# Designing a minibinder against a Flavobacteriales DUF4259 protein

A surface that sets aromatic and aliphatic side chains beside acidic ones poses a double chemical problem. A binder has to fit the nonpolar groups closely enough to exclude water, yet leave the neighbouring carboxylates either solvated or paired. The site considered here, formed by loops and helices of a DUF4259 domain-containing protein from a Flavobacteriales bacterium, is of this kind. All structures and effects on binding described below are computed rather than measured.

Target sequence: MSAWGISNFENDTALDWVAYLIEEKQGINFKKFINTFVSEFTPDETSLIECSKFLTVAETVAGLAGNPADDFPEELSDWVETKYIKIEQVTLDKAIEGVKLVMVDSEAKEMYLDSGYFKSWEKAQKDLIKRLSE

Starting minibinder, 77 residues: SARAELRELKRAFARLRGRVRRRGESARALARAFLPILRDFLRRNAPFRPYADEVIRALEESGDNFPVFMRLREAAQ

Structure prediction before any mutation:
Amino acid sequence: MSAWGISNFENDTALDWVAYLIEEKQGINFKKFINTFVSEFTPDETSLIECSKFLTVAETVAGLAGNPADDFPEELSDWVETKYIKIEQVTLDKAIEGVKLVMVDSEAKEMYLDSGYFKSWEKAQKDLIKRLSE
Amino acid sequence: SARAELRELKRAFARLRGRVRRRGESARALARAFLPILRDFLRRNAPFRPYADEVIRALEESGDNFPVFMRLREAAQ
Repeated sequence: MSAWGISNFENDTALDWVAYLIEEKQGINFKKFINTFVSEFTPDETSLIECSKFLTVAETVAGLAGNPADDFPEELSDWVETKYIKIEQVTLDKAIEGVKLVMVDSEAKEMYLDSGYFKSWEKAQKDLIKRLSE
Repeated sequence: SARAELRELKRAFARLRGRVRRRGESARALARAFLPILRDFLRRNAPFRPYADEVIRALEESGDNFPVFMRLREAAQ
């Protein structure tokens, strides 16, 4: 319903976050956002919206580091090209940790299990981890 | 290629969805706006044409794009 595919960009939360990022003049502290998500994550309490937003943030970080998804939104690519943002290795490592947390046990995992497309979703997350590691 | 054309359809959908959400419009309004785009895509792209009736019916009946795009993804392989 709120999603139309298994990609981390194919849902309403992702679209809303990308629009917010592009319109926000102050910018986003990616390191702080990712650290907070990982430190506060629990399988039972962390919502589908929070998981989806985190995965979109992790995809954006991969793009900023030079390794965007094939379906990286054009407007996000344009945004990335206008920014001088360096992504530290510790931030990439923490993003990987967060993706693994979501993959093991989360409301996002349960939604894609229920959809019947869990294997495709899992492959998308493994691809994201690979791109964060390059 | 078929995968590239599907990627462009998904980009068009995402732009439309964003506009519909900003205007506060319904899922029904989104489906009405997307149907002609999807019909044109199916007409222009032979590899997807065998699935046209199925995906059009699915969108018309439910307004849910998830099964539509997952079916098209399978067809692009």

The binder meets the target with two helices. On helix 1, Lys10 forms a salt bridge with the target's Glu10, and Phe13 rests against the target's Trp4. Binder Arg17 lies along target Trp4 and Leu15 and pairs with Asp12, while binder Arg21 pairs with target Asp12 and Asp16. On helix 4, Phe66 sits among the target's Trp4, Gly5, Tyr112, Ser115 and Tyr117. Binder Phe69 also meets Trp4, and binder Met70 lies against target Ile6 and Tyr117.

Each trial applies substitutions, chosen by a script, to the best binder so far, called the working design, and is judged against it.

## Nonpolar contacts on helices 1 and 4

Trial 1 combines Ala14Met with Met70Tyr and is predicted to weaken binding greatly. In the working design, Ala14 only grazes the target's Leu15, whereas Met70 fits against target Ile6 and Tyr117. The variant cannot be placed reliably on the target, so its contacts are unknown. Both substitutions add bulk, and a rigid tyrosine may fit poorly where a flexible methionine lay, but either could be responsible.

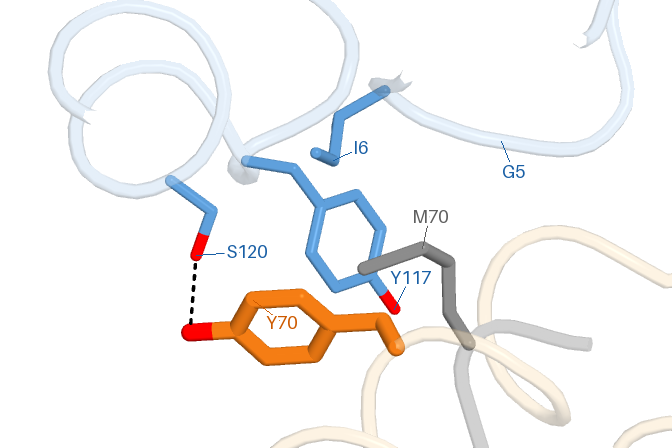
Met70Tyr is shown near target Gly5, Ile6, Tyr117 and Ser120, with the old side chain gray, the new one orange and target residues blue. These views use one predicted model apiece and draw its polar contacts as dashes; only those that persist from model to model count as bonds in the text.

In trial 2, Gly18Tyr and Met70Arg are predicted to weaken binding by a wide margin. Gly18 makes only marginal contact with the target's Leu15, and the variant has no dependable bound structure. Arginine would bring a charge to the nonpolar contact with target Ile6 and Tyr117, while tyrosine at position 18 might crowd Leu15. The trial does not separate these possibilities.

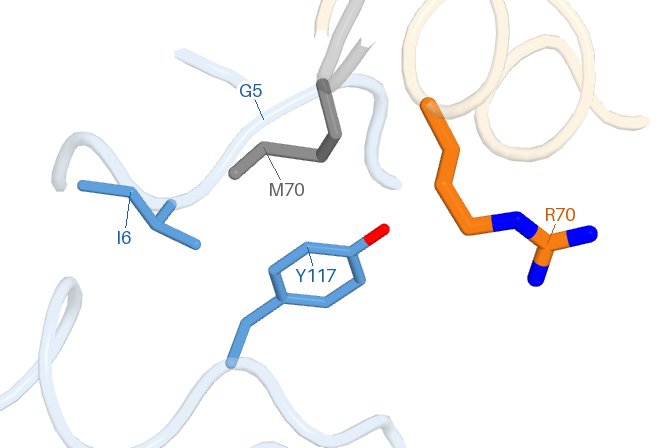
Met70Arg appears beside the target's Gly5, Ile6 and Tyr117.

Trial 3 makes the single substitution Phe13Val, which is predicted to weaken binding sharply. The phenylalanine ring lies against the target's Trp4, and with valine no convincing complex emerges. Valine is still hydrophobic but is probably too short to reach the indole, and its branched β-carbon is less favorable in a helix. Nonpolar character alone does not seem sufficient here.

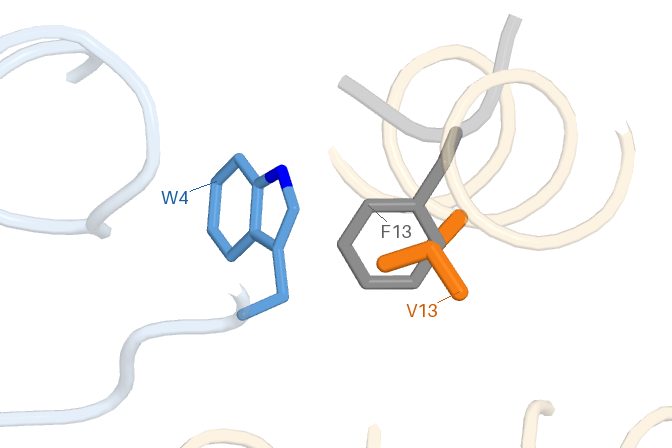
Phe13Val is drawn with the target's Trp4.

Phe13Leu and Met70Gln, paired in trial 4, are predicted to weaken binding severely. The variant's position is uncertain, so the fate of the contacts with target Trp4, Ile6 and Tyr117 cannot be followed. Leucine suits a helix but lacks a flat aromatic face, and glutamine is about as long as methionine but ends in a polar amide. Either difference could account for the result.

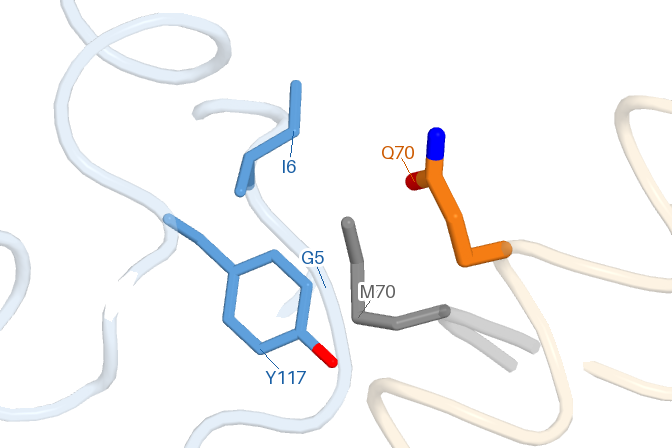
Met70Gln is shown with target Gly5, Ile6 and Tyr117.

Trial 5 introduces Phe66Gln, and binding is predicted to weaken greatly. Phe66 spans separate stretches of the target, touching Trp4 and Gly5 in a loop and Tyr112, Ser115 and Tyr117 in a helical region. No reliable pose is found with glutamine. Its amide probably cannot cover the same surface, and would be costly to bury without hydrogen-bonding partners.

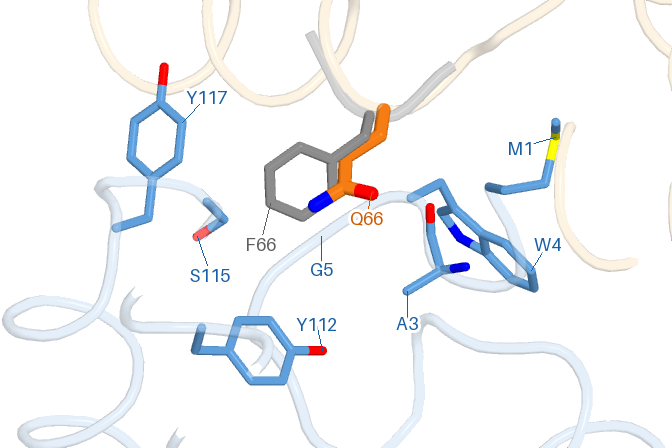
Phe66Gln, with the variant laid onto the earlier design's pose, is shown among target residues including Trp4, Gly5, Tyr112, Ser115 and Tyr117.

## The target's aspartates and the surroundings of its Trp4

Trial 6 joins Arg17Asn to Arg21His, a combination predicted to weaken binding. Both arginines form salt bridges with the target's Asp12, and Arg21 also reaches target Asp16. Asparagine is short and neutral, and histidine is mostly uncharged at neutral pH. A loss of charge pairing is therefore plausible, although the variant's placement is too uncertain to show it. The starting sequence remains the working design.

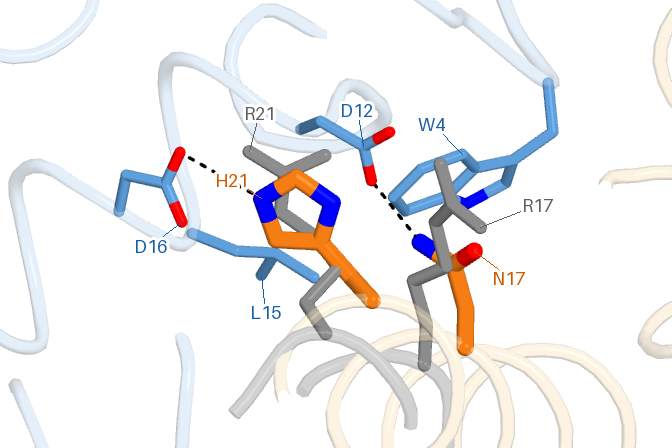
Arg17Asn and Arg21His are drawn with the target's Trp4, Asp12, Leu15 and Asp16.

Trial 7 joins Asn65Pro to Phe69Met and is predicted to strengthen binding. Asn65 scarcely reaches the target's Trp4, whereas Pro65 packs against it. Position 69 moves the other way, with methionine only brushing the tryptophan that phenylalanine rested on, and binder Phe66 loses its contact with target Ser115. Proline may help by offering the indole a compact nonpolar ring and by restraining the backbone, but the gain cannot be assigned to one substitution. Both pass into the working design.

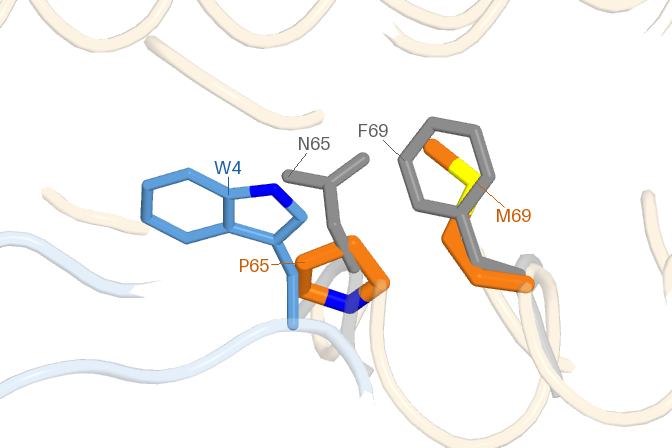
Asn65Pro and Phe69Met appear with the target's Trp4.

Arg21Lys, alone in trial 8, is predicted to weaken binding considerably. Arg21 lies against the target's Asp12 and forms salt bridges with Asp12 and Asp16, while Lys21 retains only the pairing with Asp16. Because the charge is unchanged, geometry is the likely cause. In this version of the binder, the broad guanidinium group seems to span the aspartates in a way that lysine's ammonium group does not.

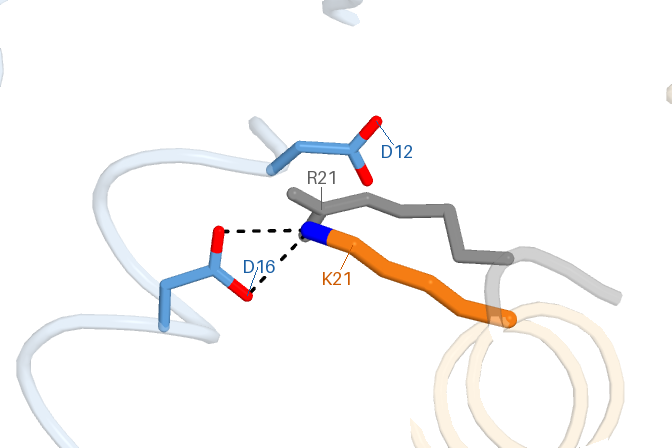
Arg21Lys is shown with target Asp12 and Asp16.

With Arg17Val in trial 9, binding is predicted to weaken sharply. Arg17 serves both kinds of chemistry at this site, lying along target Trp4 and Leu15 while its charged end pairs with Asp12. The valine variant yields no trustworthy complex. A short hydrophobic side chain cannot form the salt bridge and probably gives up much of the packing too.

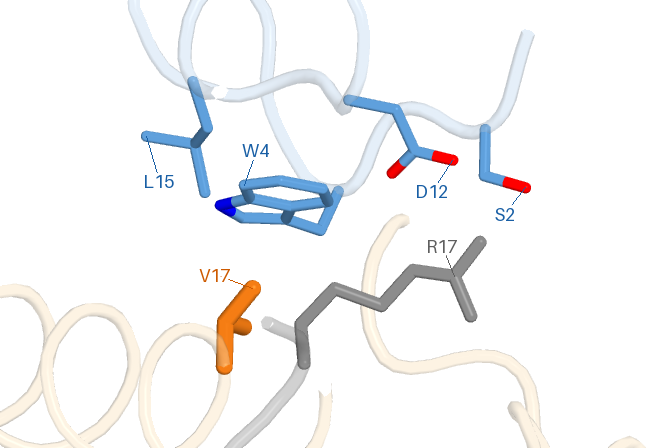
Arg17Val is drawn near the target's Ser2, Trp4, Asp12 and Leu15.

Trial 10 combines Arg17Asn with Arg73Met and is predicted to weaken binding greatly. The variant's binding mode is unresolved. Arg73 has only glancing contact with target Ile6 and Ser120, so the loss of Arg17's packing and salt bridge is the more obvious explanation. That reading agrees with the other replacements of Arg17, though a contribution from position 73 is not excluded.

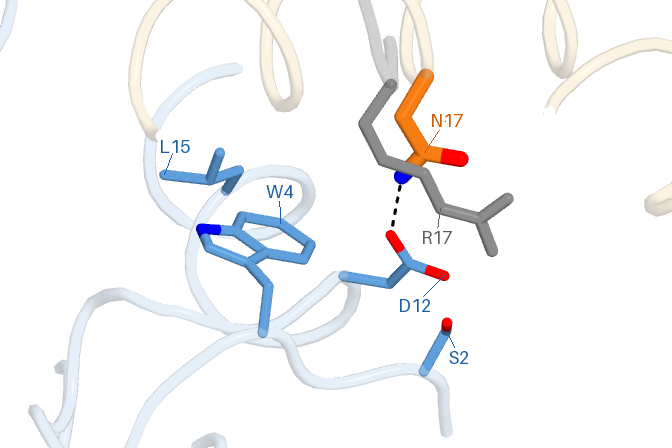
Arg17Asn appears with target Ser2, Trp4, Asp12 and Leu15.

Trial 11 makes the single substitution Ala14Val, which is predicted to strengthen binding. Where alanine only grazes the target's Leu15, valine packs against both Leu15 and Trp4. Its neighbours adjust as well. Binder Arg17 gains packing against target Asp12 and a salt bridge with Asp16, and binder Met69 settles onto Trp4, while binder Arg21 stops packing against Asp12 but keeps its salt bridges. The added methyl groups appear to fill a small gap, one that the longer methionine of trial 1 may not have suited. Val14 is carried forward.

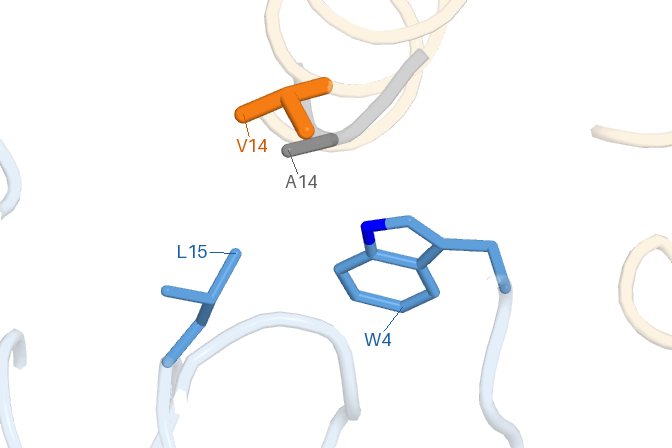
Ala14Val is shown with the target's Trp4 and Leu15.

## Helix 4 and the polar edges of the interface

In trial 12, Lys10His and Phe66Leu are predicted to weaken binding. Lys10's salt bridge with target Glu10 gives way to hydrogen bonds from His10 to Glu10 and Trp4, along with packing on that tryptophan. In the working design, Phe66 now touches target Ser115 again and engages Ala3 through packing and a backbone hydrogen bond. Leu66 keeps contact with target Trp4, Gly5 and Tyr117 but loses Ala3, Tyr112 and Ser115.

Elsewhere, binder Arg21 regains its packing on target Asp12, and binder Arg73 exchanges a hydrogen bond to target Ser120 for a salt bridge with Glu10. Binder Met70 leaves target Gly5, and binder Glu74 loses its hydrogen bond to target Tyr117. The smaller footprint of leucine may outweigh the new contacts, but the lost charge at position 10 could also matter.

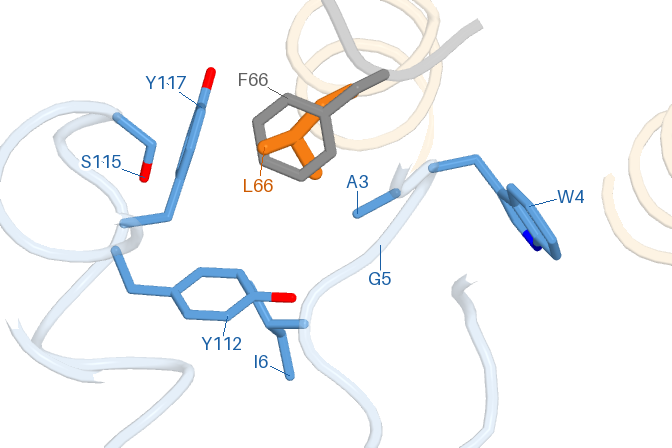
Phe66Leu is drawn among the target's Ala3, Trp4, Gly5, Ile6, Tyr112, Ser115 and Tyr117.

Phe13Glu and Glu74Leu together, in trial 13, are predicted to weaken binding severely. The first puts a carboxylate in place of the ring that rests on target Trp4, near an already acidic surface. The second removes the carboxylate from a residue that hydrogen-bonds to target Tyr117. Each is a plausible chemical mismatch, and there is no reliable bound structure to help distinguish them.

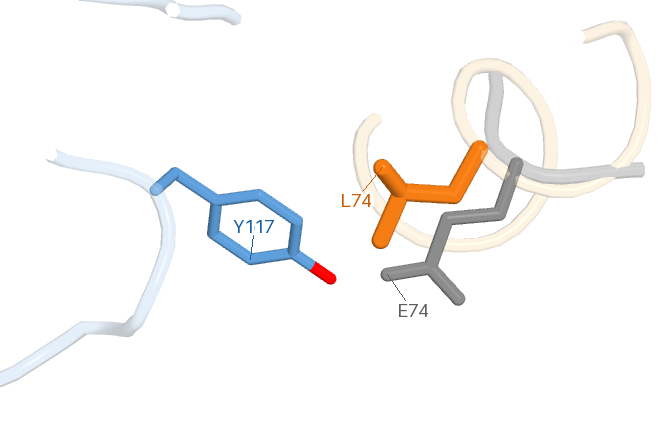
Glu74Leu is shown beside target Tyr117, with the variant laid onto the earlier design's pose.

Trial 14 couples Phe66Leu with Met69Ala, and binding is predicted to weaken greatly. Both original side chains lie against the target's Trp4, and both replacements are smaller. The variant cannot be positioned with confidence, but trimming the two together probably leaves the tryptophan poorly covered.

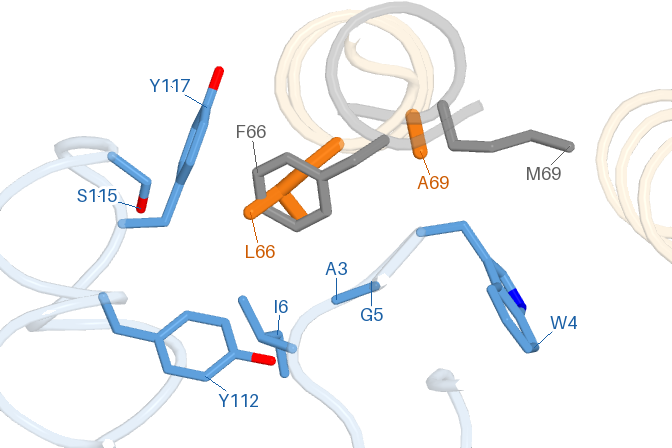
Phe66Leu and Met69Ala appear with target residues including Ala3, Trp4, Tyr112 and Tyr117.

Met69Trp, in trial 15, is predicted to weaken binding by a large amount. Trp69 still contacts the target's Trp4, but binder Val14 no longer does. Binder Met70 also loses target Gly5, binder Arg73 loses its hydrogen bond to target Ser120, and binder Lys10 acquires a salt bridge with target Asp71. Such scattered changes suggest that the bulky indole shifts the binder, keeping its own contact at the expense of others.

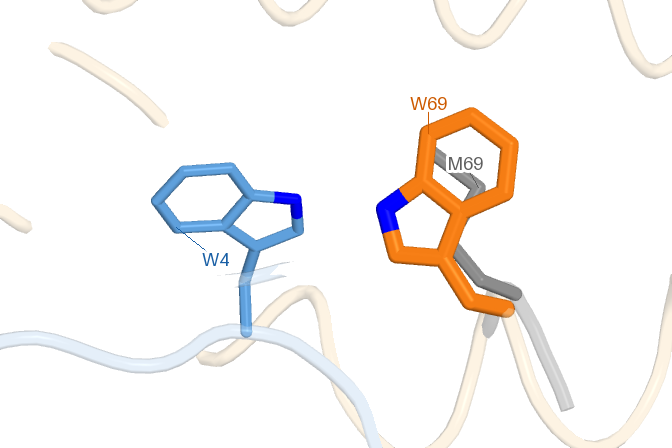
Met69Trp is shown with target Trp4, with the old binder laid onto the new pose.

Trial 16 introduces Val14Tyr and Phe66Asp, which are predicted to weaken binding sharply. No credible complex is obtained. Tyrosine may overfill the space that valine occupies beside target Trp4 and Leu15, while aspartate would place a charge among the target's aromatic rings around position 66. Either could be enough.

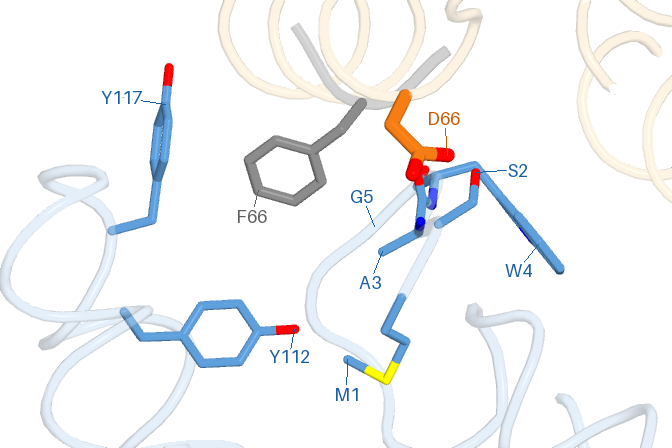
Phe66Asp, with the variant laid onto the earlier design's pose, is drawn near target residues including Ala3, Trp4, Gly5, Tyr112 and Tyr117.

Trial 17 introduces Arg21Lys and Glu74Asp, which are predicted to strengthen binding. As in trial 8, Lys21 pairs with target Asp16 and gives up Asp12. Asp74 preserves the hydrogen bond and packing that glutamate has with target Tyr117, so the contacts do not explain the gain. Lysine may be tolerated now because binder Arg17 has engaged both aspartates since trial 11, or the shorter Asp74 may compensate for it. Neither possibility is tested separately, and both substitutions are kept.

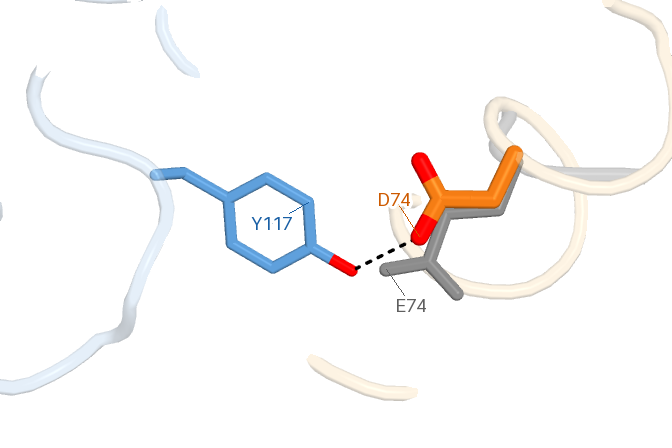
Glu74Asp is drawn with the target's Tyr117.

## The interface as a whole

The design from trial 17 is the best overall. It carries Ala14Val, Arg21Lys, Asn65Pro, Phe69Met and Glu74Asp, and is predicted to bind far more strongly than the starting minibinder.

Final sequence: SARAELRELKRAFVRLRGRVKRRGESARALARAFLPILRDFLRRNAPFRPYADEVIRALEESGDPFPVMMRLRDAAQ

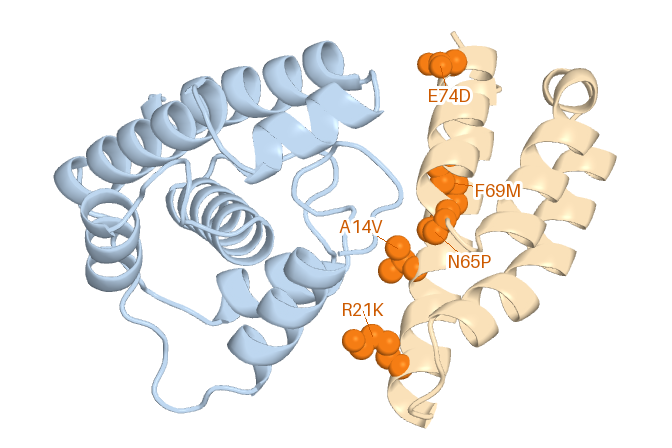
The whole final complex is shown with the target pale blue, the binder pale orange and the side chains that differ from the start as orange spheres.

The predictions favor a binder that surrounds the target's Trp4 with nonpolar side chains of well-matched size. Phenylalanine is preferred at binder positions 13 and 66, the latter reaching from the tryptophan's loop to target Tyr112 and Tyr117. Valine suits position 14, and proline at 65 with methionine at 69 is favored as a pair. Methionine at 70 covers target Gly5, Ile6 and Tyr117, although its replacements are only tested alongside other substitutions.

Toward the target's acidic residues, the predictions favor long, positively charged side chains. Chief among them is arginine at 17, which combines packing with salt bridges to target Asp12 and Asp16. Lysine at 10 pairs with target Glu10, and position 21 takes arginine or, depending on the rest of the design, lysine. At the other edge, binder Arg73 and an acidic residue at 74 supply hydrogen bonds to target Ser120 and Tyr117, respectively. The modelled results argue against shrinking either phenylalanine or making it polar, removing the charge and reach of Arg17, and crowding the target's Trp4 with a side chain as large as tryptophan at position 69.